Reading a Nanobody Interface One Substitution at a Time

The target is a DUF1795 domain-containing protein from a Planctomycetaceae bacterium, and the binder is a nanobody. Every structure and every outcome described here is computed, not measured, so nothing below shows that any design really binds. Residues are numbered sequentially along each chain as shown.

Target sequence: MQRYKNHGIAFQYPEDWMLEEENNEGDTTITVTDGETSFWSLHLMRERPQVEEVIEEIETAFKGEYDEVDVERSIKQLARREAEAREISFVCLELVNTAFVRVFRTGRFTVMILCQATDHELEDARANFEAIADSLDVDLDGDILIS

Starting nanobody: QVQLVESGGGLVQPGGSLRLSCAASGSISSLSVTGWYRQAPGKQRELVAHIFRSGLALYADSVKGRFTISRDNAKNTVYLQMNSLKPEDTAVYYCNEAGYPDVVIYGPRNEDYYSWGQGTQVTVSS

Modelled complex:
């Protein structure tokens, strides 16, 4: 496992995965990819939108962009807290995909995890996504500033 | 930012072959998708093939079995080998590239996340 630590978050990801970071107007996106068709991304939103607002925006975007979208709702544990979760099935560039969305809010950011895998990678990718998520740590100061 | 340059177009007889190249430079995503598109005079631009950095390739039905998309990651170049060419393959061929996470998040039809080449002409005539 390799380690990322910056912007008040830390996580580990597989040795043969590649990491890219993008910063735009104070928002940060960190993406790790397996070199095939799977990726895991973390989005830090500085303006701290409400969790429900982020969820609605992502569901609306998927339904607007893709012809058939199936959404399953749940609550998942992430970084020692509950996160709103969605499992989204869709077709992109003729590949069948499953996306996993998890959203929670901290004192510093609203955090969205967006990861996805194609059907043929899903079993292995799910295990990797879970390992990355289990390693996710968020700066404790951000957790205690606002409730 | 990615810059793309197509080459390899030309005039060829029906049944002949050509190999197109799409050379990329700049900041290339580790999970990229490169596509070849074509536009004949008076027609809409249409997909020909996609290839991922991994080599996973997908083809339009009209070219399956005749065209092969491939890549050389050391040269950051994607190739389109076109065999058994027909007059209806006559078009300007364009390549494009995007990071696949952006394609998923913002949609495959959102061209803001793609870089496009200038195109190369392919003419199939006797």
């Amino acid at each position: 496992m390799q380690r990322y630590k910056n912007h008040g978050i830390a996580f580990q990801y597989p040795e043969d995965w590649m990491l890219e970071e993008e910063n735009n107007e104070g928002d940060t996106t960190i993406t790790v990819t397996d070199g095939e068709t799977s990726f895991w991304s973390l989005h830090l939103m500085r303006e701290r939108p409400q969790v429900e607002e982020v969820i609605e925006e992502i569901e609306t975007a998927f339904k607007g962009e893709y012809d058939e979208v199936d959404v399953e709702r749940s609550i998942k544990q992430l970084a020692r807290r509950e996160a709103e979760a969605r499992e989204i099935s869709f077709v992109c560039l003729e590949l069948v995909n499953t996306a996993f969305v998890r959203v929670f809010r901290t004192g510093r950011f609203t955090v969205m995890i967006l990861c996805q895998a194609t059907d043929h990678e899903l079993e292995d990718a799910r295990a990797n996504f879970e390992a990355i998520a289990d390693s996710l740590d968020v700066d404790l100061d951000g957790d205690i500033l606002i409730s | 930012q990615v810059q793309l340059v197509e080459s390899g177009g030309g005039l060829v007889q029906p049944g002949g072959s050509l190999r197109l190249s799409c050379a990329a430079s700049g900041s290339i995503s580790s999970l990229s998708v490169t596509g070849w598109y074509r536009q004949a005079p008076g027609k809409q631009r249409e997909l020909v093939a996609h290839i991922f950095r991994s080599g996973l390739a997908l083809y339009a039905d009209s070219v399956k079995g005749r065209f092969t998309i491939s890549r050389d990651n050391a040269k950051n170049t994607v190739y389109l080998q076109m065999n058994s060419l027909k007059p209806e393959d006559t078009a300007v061929y364009y390549c494009n590239e995007a990071g696949y996470p952006d394609v998923v998040i913002y949609g495959p039809r959102n061209e803001d996340y793609y870089s496009w080449g200038q195109g190369t002409q392919v003419t199939v005539s006797s």

The site on the target combines two kinds of surface. Strands and a neighboring loop present a greasy patch that includes Phe39, Phe90, Cys92, Leu93, Leu95 and Leu114. Around it lie polar and acidic groups: Glu20 on a strand, Glu65 on a helix, and the loop running through Asp34, Gly35, Glu36 and Thr37. In the starting model, CDR1 lies near Glu20 and Thr37, CDR2 near Leu95 and Glu36, and CDR3 covers much of the greasy patch. Each problem below changes the parent, meaning the best design so far.

Variant 1. The parent is the starting design. S29R puts a positive charge in CDR1, and V103T makes a CDR3 side chain more polar. Does the pair help? Result: predicted affinity falls sharply, and the parent stays. In the parent, the binder's Ser29 only grazes the target's Glu20, while Val103 packs against Leu93 and its backbone hydrogen-bonds to Tyr66. The variant gives no reliable pose, so its new contacts cannot be read. One possible reason is that threonine, being more polar, suits greasy Leu93 less well.

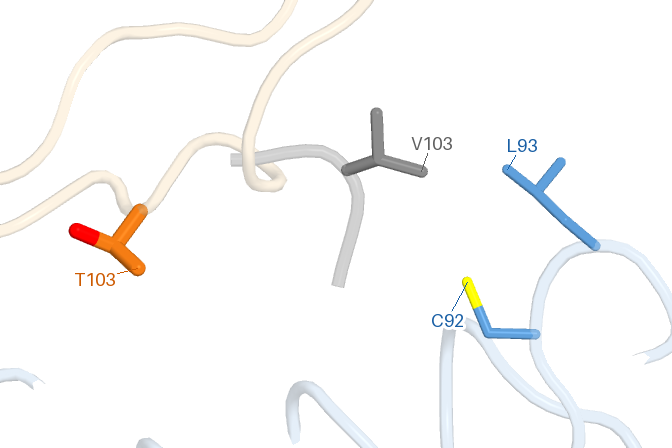
Close-up of V103T near the target's Cys92 and Leu93, with the variant laid onto the earlier design's pose; the old side chain is gray, the new one orange and the target blue. Here and below, any dashes link polar atoms that lie close in one sampled model; the text counts only contacts that most of the models share.

Variant 2. S29R is tried again, now with L56Y, which places an aromatic ring in CDR2. What does this pairing do? Result: it outperforms the parent in silico by a wide margin and becomes the new parent. Arg29 forms a salt bridge with the target's Glu20, which Ser29 merely grazed. Leu56 packed only on Leu95; Tyr56 covers Leu95, Thr37 and His120. The binder's Pro108 loses its contact with Cys92. Opposite charges and a larger aromatic surface plausibly both help, but the credit is shared. Since S29R was also in the first variant, suspicion there shifts toward V103T, without proof.

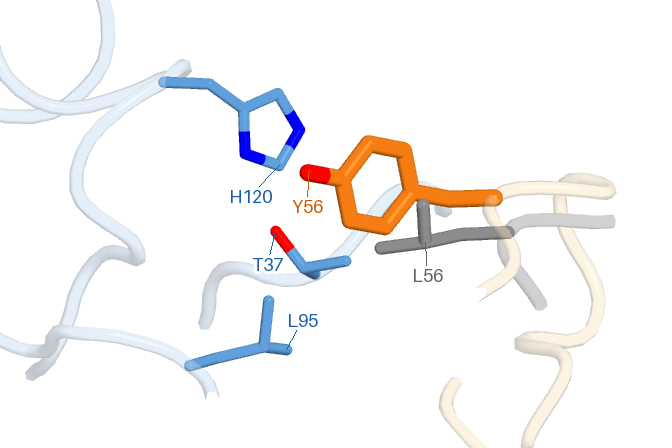
Close-up of L56Y with the target's Thr37, Leu95 and His120.

Variant 3. R29P replaces the CDR1 arginine, and P108L swaps a CDR3 proline for leucine. Can the interface absorb both? Result: the calculation strongly disfavors the variant, and the parent stays. Arg29's salt bridge with Glu20 disappears, and Pro29 finds no steady partner. Pro108 had packed on the target's Tyr66 and Leu93; Leu108 holds nothing steadily. The whole pose shifts, and Ser30 loses its contacts with Met18 and Glu20, while Leu31 and Phe52 move onto Glu36. Proline carries no charge to pair with Glu20, which may be part of the cause.

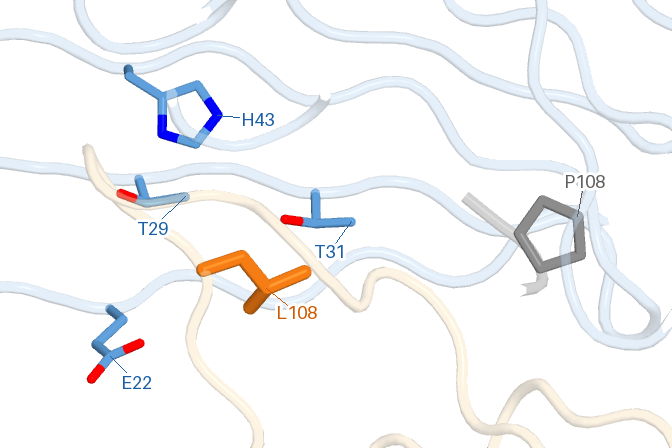
Close-up of P108L with the target's Glu22, Thr29, Thr31 and His43, the old binder laid onto the new pose.

Variant 4. S54R lengthens a CDR2 side chain, and I105L exchanges one greasy CDR3 residue for another. Is there a gain? Result: yes, the variant comes out clearly ahead in the prediction and is carried forward. Ser54 touched only the target's Glu36. Arg54 packs along Asp34, Gly35 and Glu36, its side chain hydrogen-bonds to the backbone of Asp34, and its backbone pairs with that of Gly35. Residue 105 packs on Leu114 before and after. The longer, polar arginine probably suits this exposed loop, though I105L came along and may contribute.

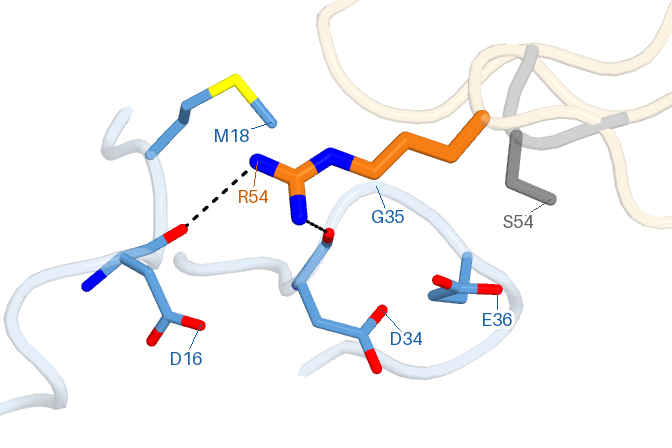
Close-up of S54R with the target's Asp16, Met18, Asp34, Gly35 and Glu36.

Variant 5. S30R adds a second arginine beside Arg29 in CDR1, and F52L trims an aromatic ring in CDR2. Does more charge pay? Result: predicted affinity drops steeply, and the parent stays. Arg30 gains a salt bridge with the target's Glu20, but Arg29 loses its own, so one charge pair replaces another. Ser30's packing on Met18 and its hydrogen bonds to Glu20 also go. Leu52 keeps Glu36 and Thr37 and reaches His120, but gives up Leu95, and Tyr56 lets go of Thr37. Losing the aromatic ring may matter too; the two effects cannot be separated.

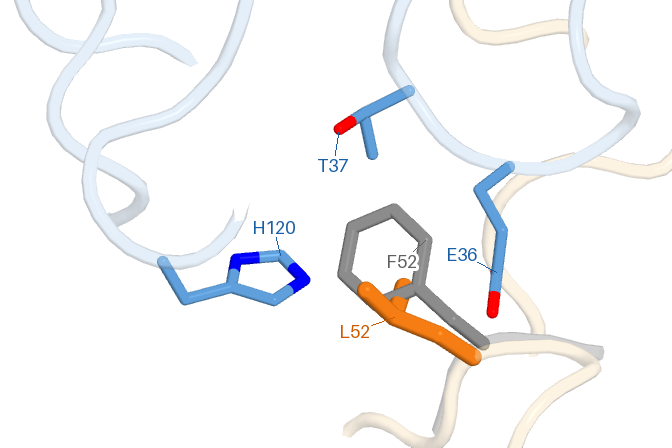
Close-up of F52L with the target's Glu36, Thr37 and His120, the old binder laid onto the new pose.

Variant 6. R29H weakens the positive charge in CDR1, and L105W puts a much larger ring in CDR3. Which way does it go? Result: the variant comes out far behind in the prediction, and the parent stays. Locally the contacts look generous: His29 hydrogen-bonds to the target's Glu20 and Glu22, and Trp105 covers Ile58, Met112 and Leu114, where Leu105 had only Leu114. Yet the pose shifts, and Ser30 loses its packing on Met18 and Glu20 along with its side-chain hydrogen bond. These contacts alone do not explain so large a fall; the bulk of tryptophan may force the shift.

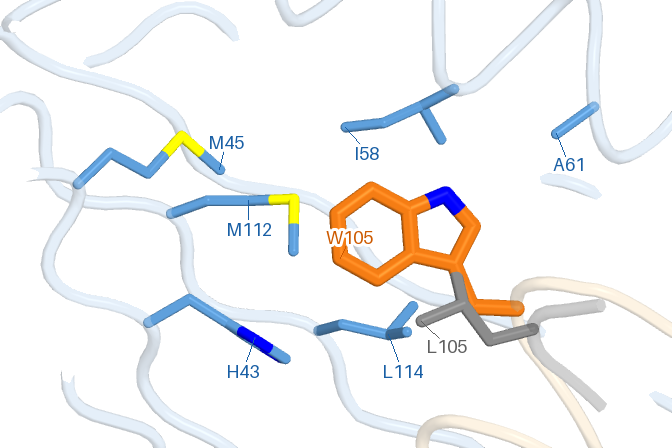
Close-up of L105W with the target's His43, Met45, Ile58, Ala61, Met112 and Leu114.

Variant 7. S30K tests a charge in CDR1 once more, and P101L changes a CDR3 residue that packs on the target's Phe39. Does lysine fare better than arginine did at position 30? Result: no, the calculation heavily disfavors this variant, and the parent stays. Ser30 had packed on Met18 and Glu20 and hydrogen-bonded to Glu20 through both backbone and side chain. The variant yields no dependable pose, so no replacement contacts can be named. Both bulky, charged residues tried at 30 accompany steep falls, which hints that a small residue fits better, although each had a partner.

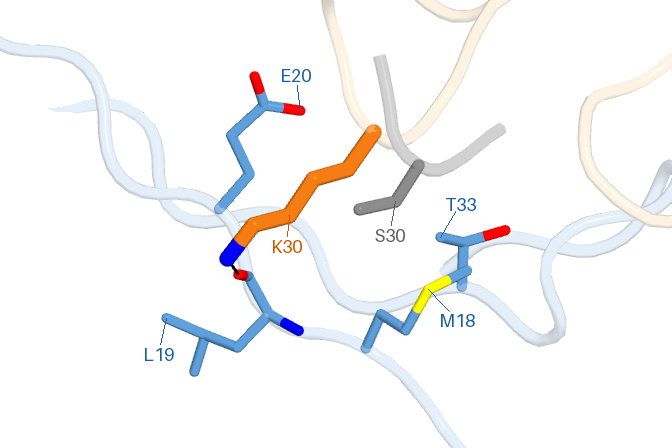
Close-up of S30K with the target's Met18, Leu19, Glu20 and Thr33.

Variant 8. R53S shortens a CDR2 side chain, and G99N adds a polar one in CDR3. Can removing an arginine help? Result: it can here; the variant plainly outperforms in silico and becomes the parent. Arg53 only skimmed the target's Gly35, whereas Ser53 packs on it. Asn99 does little more than brush Glu22. Elsewhere, Arg29 adds a salt bridge with Glu22, and Tyr100 packs on and hydrogen-bonds to Gln116. A small residue may simply sit more easily against Gly35, but G99N shares the credit.

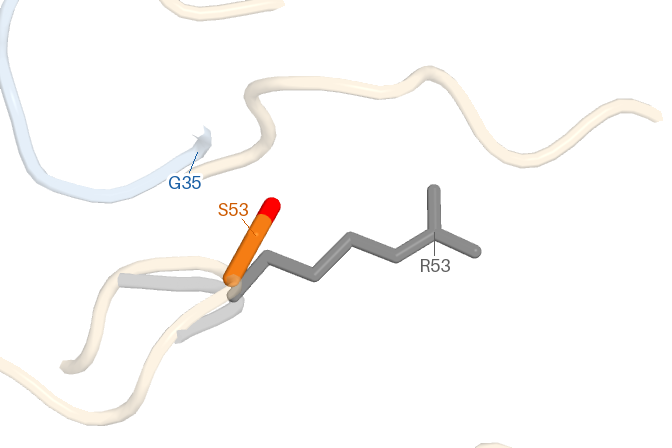
Close-up of R53S with the target's Gly35.

Variant 9. Y56Q removes the CDR2 ring, and G107R adds a long charged side chain in CDR3. Will polarity serve at 56? Result: predicted affinity collapses, and the parent stays. Tyr56 had packed on the target's Thr37, Leu95 and His120, while Gly107 merely skirted Glu65 and Tyr66. No trustworthy pose emerges. Glutamine offers no aromatic face to Leu95, a likely handicap, though G107R may share the blame.

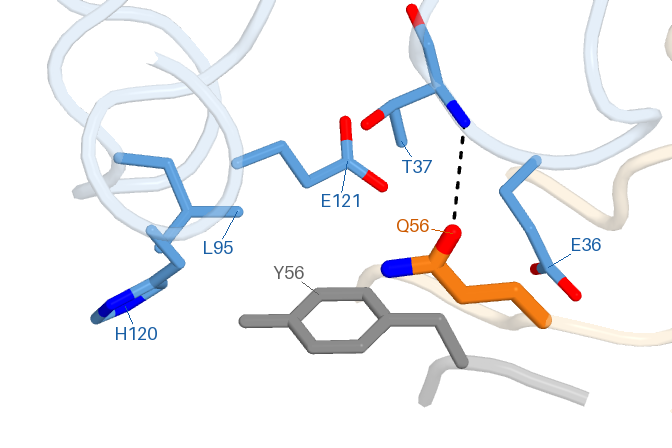
Close-up of Y56Q with the target's Glu36, Thr37, Leu95, His120 and Glu121.

Variant 10. R29S and R54S return two arginines, one in CDR1 and one in CDR2, to serine. How much do they matter? Result: together, a great deal; the variant underperforms badly in silico, and the parent stays. Arg29 had salt bridges with the target's Glu20 and Glu22, and Ser29 barely meets Glu20. Arg54 had its bonds to Asp34 and Gly35, and Ser54 keeps only packing on Glu36. Leu31 and Ser53 also lose Gly35. Losing the positive charge opposite two glutamates is a plausible cause, alongside the lost loop contacts.

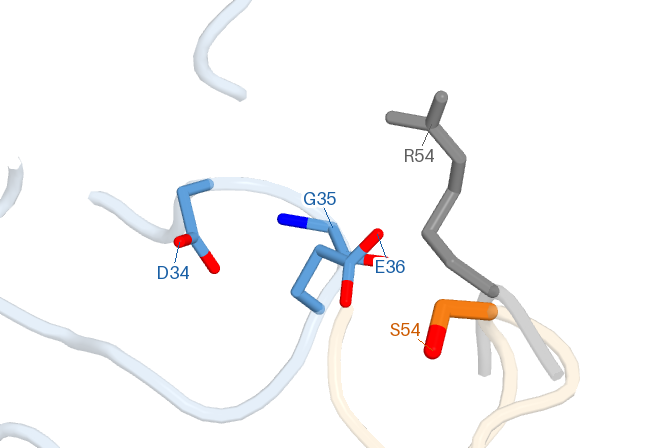
Close-up of R54S with the target's Asp34, Gly35 and Glu36.

Variant 11. L31M alters a greasy CDR1 residue, and F52K puts a charge where CDR2 had a ring. Can a new charge pair compensate? Result: apparently not, since the variant falls far behind in the prediction and the parent stays. Lys52 does form a salt bridge with the target's Glu121, but Phe52's packing on Thr37 and Leu95 is gone. Leu31 had covered Thr33, Gly35, Thr37 and Phe39; Met31 scarcely meets Gly35. The pose shifts, and Arg29 loses its salt bridge with Glu22. Lysine's charge is probably a poor substitute for greasy surface near Leu95.

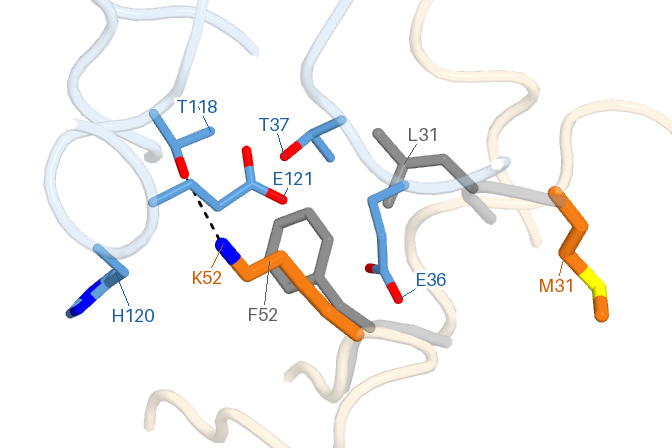
Close-up of L31M and F52K with the target's Glu36, Thr37, Thr118, His120 and Glu121, the old binder laid onto the new pose.

Variant 12. R54S is tested again, this time with Y113K in CDR3. Does position 54 matter when Arg29 stays? Result: the variant is disfavored by the calculation, clearly though less severely than the last one carrying R54S, and the parent stays. Arg54's bonds to the target's Asp34 and Gly35 vanish again. Residue 113 has no steady target contact before or after. His50 gains a hydrogen bond to the backbone of Leu93, while Val104 loses Phe62. The shorter serine probably cannot replace arginine's reach along the loop, though Y113K is not excluded as a cause.

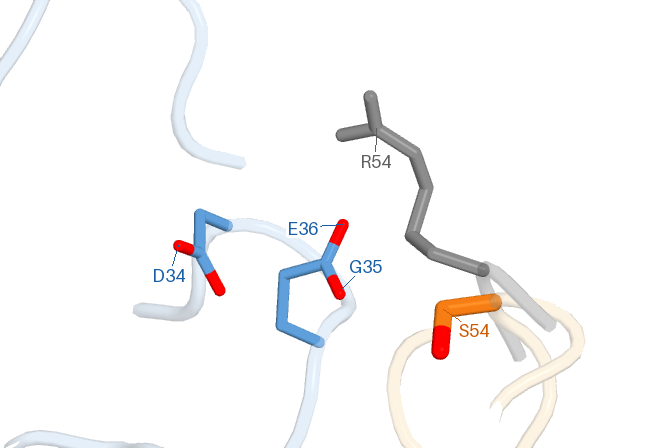
Close-up of R54S in this variant, with the target's Asp34, Gly35 and Glu36.

Variant 13. H50W enlarges one CDR2 side chain, and F52N makes another small and polar. Does the new ring make up for the lost one? Result: predicted affinity falls heavily, and the parent stays. Trp50 packs on the target's Thr37 and Leu95 instead of Leu93, taking over partners Phe52 had held, while Asn52 touches only Glu36. Arg29 loses both salt bridges. Polar asparagine is likely a weak match for Leu95, but H50W may have disturbed the fit as well.

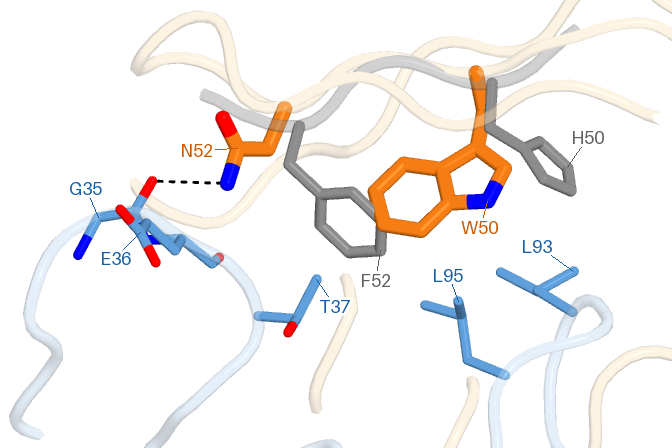
Close-up of H50W and F52N with the target's Gly35, Glu36, Thr37, Leu93 and Leu95.

Variant 14. R29Y trades charge for a ring in CDR1, and Y56L restores the original CDR2 leucine. Can a ring at 29 stand in for arginine? Result: the variant underperforms in silico by a plain margin, and the parent stays. Tyr29 hardly meets the target's Glu20 and forms no salt bridge. Leu56 packs on Leu95 alone, giving up Thr37 and His120. Tyrosine brings no positive charge to the glutamates, which fits the fall, but both positions lost contacts.

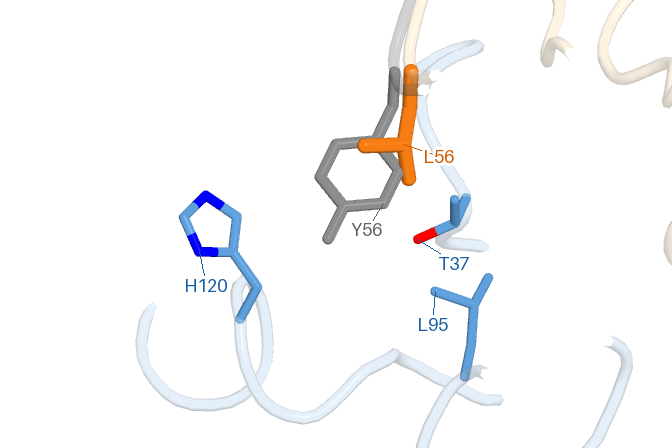
Close-up of Y56L with the target's Thr37, Leu95 and His120.

Variant 15. L58F enlarges a greasy CDR2 residue, and P108A shrinks a CDR3 proline. Do they add up to anything? Result: the prediction is essentially level, so the parent stays. Phe58 keeps the target's Leu95 and adds Glu94. Ala108 retains Leu93 and gains a backbone hydrogen bond to Glu65, but drops Tyr66 and Cys92. His50 picks up a hydrogen bond to the backbone of Leu93 and packing on Leu95. Gains and losses may simply cancel.

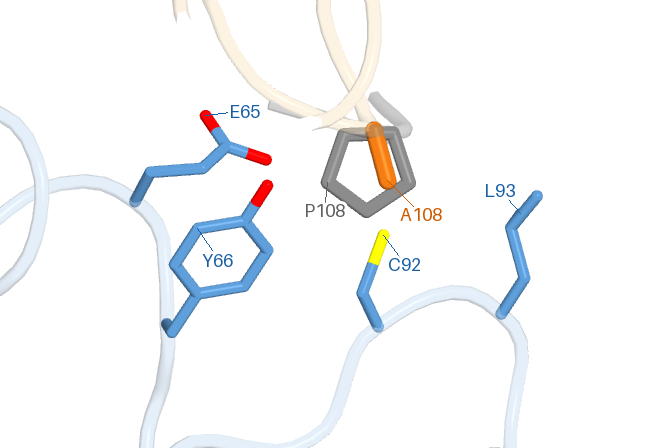
Close-up of P108A with the target's Glu65, Tyr66, Cys92 and Leu93.

The overall best is therefore the parent set by variant 8, carrying S29R, R53S, S54R, L56Y, G99N and I105L. It is predicted to be far better than the starting design, with a confidently modelled interface.

Final nanobody: QVQLVESGGGLVQPGGSLRLSCAASGSIRSLSVTGWYRQAPGKQRELVAHIFSRGYALYADSVKGRFTISRDNAKNTVYLQMNSLKPEDTAVYYCNEANYPDVVLYGPRNEDYYSWGQGTQVTVSS

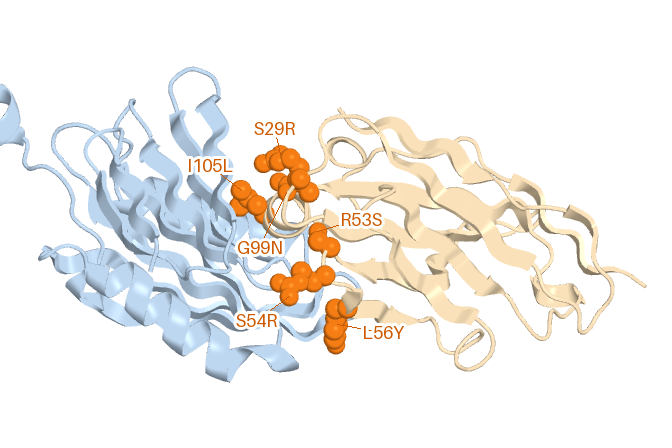
The whole final complex, with the target pale blue, the binder pale orange and the side chains that differ from the start as orange spheres.

What does this target want from a binder? The predictions favor a positive charge at binder position 29, facing the target's Glu20 and Glu22: proline, histidine, serine and tyrosine there all accompanied losses, though always with a second substitution. Next to it, position 30 seems to want a small serine, and 31 a leucine. In CDR2, the calculations favor aromatic residues at 52 and 56 against Leu95 and Thr37, a small residue at 53, and arginine at 54 along the Asp34 to Glu36 loop. In CDR3, greasy residues at 103, 104 and 105 cover the patch from Leu93 to Leu114; leucine serves at 105, while tryptophan came with a shifted pose. Position 108 tolerates alanine in one neutral pairing, but leucine appeared in a poor one. What to avoid, on this evidence, is polar or charged replacement of the rings at 52 and 56, bulk at 30, and loss of charge at 29. Because substitutions always came in pairs, these remain leanings of the predictions rather than proven rules.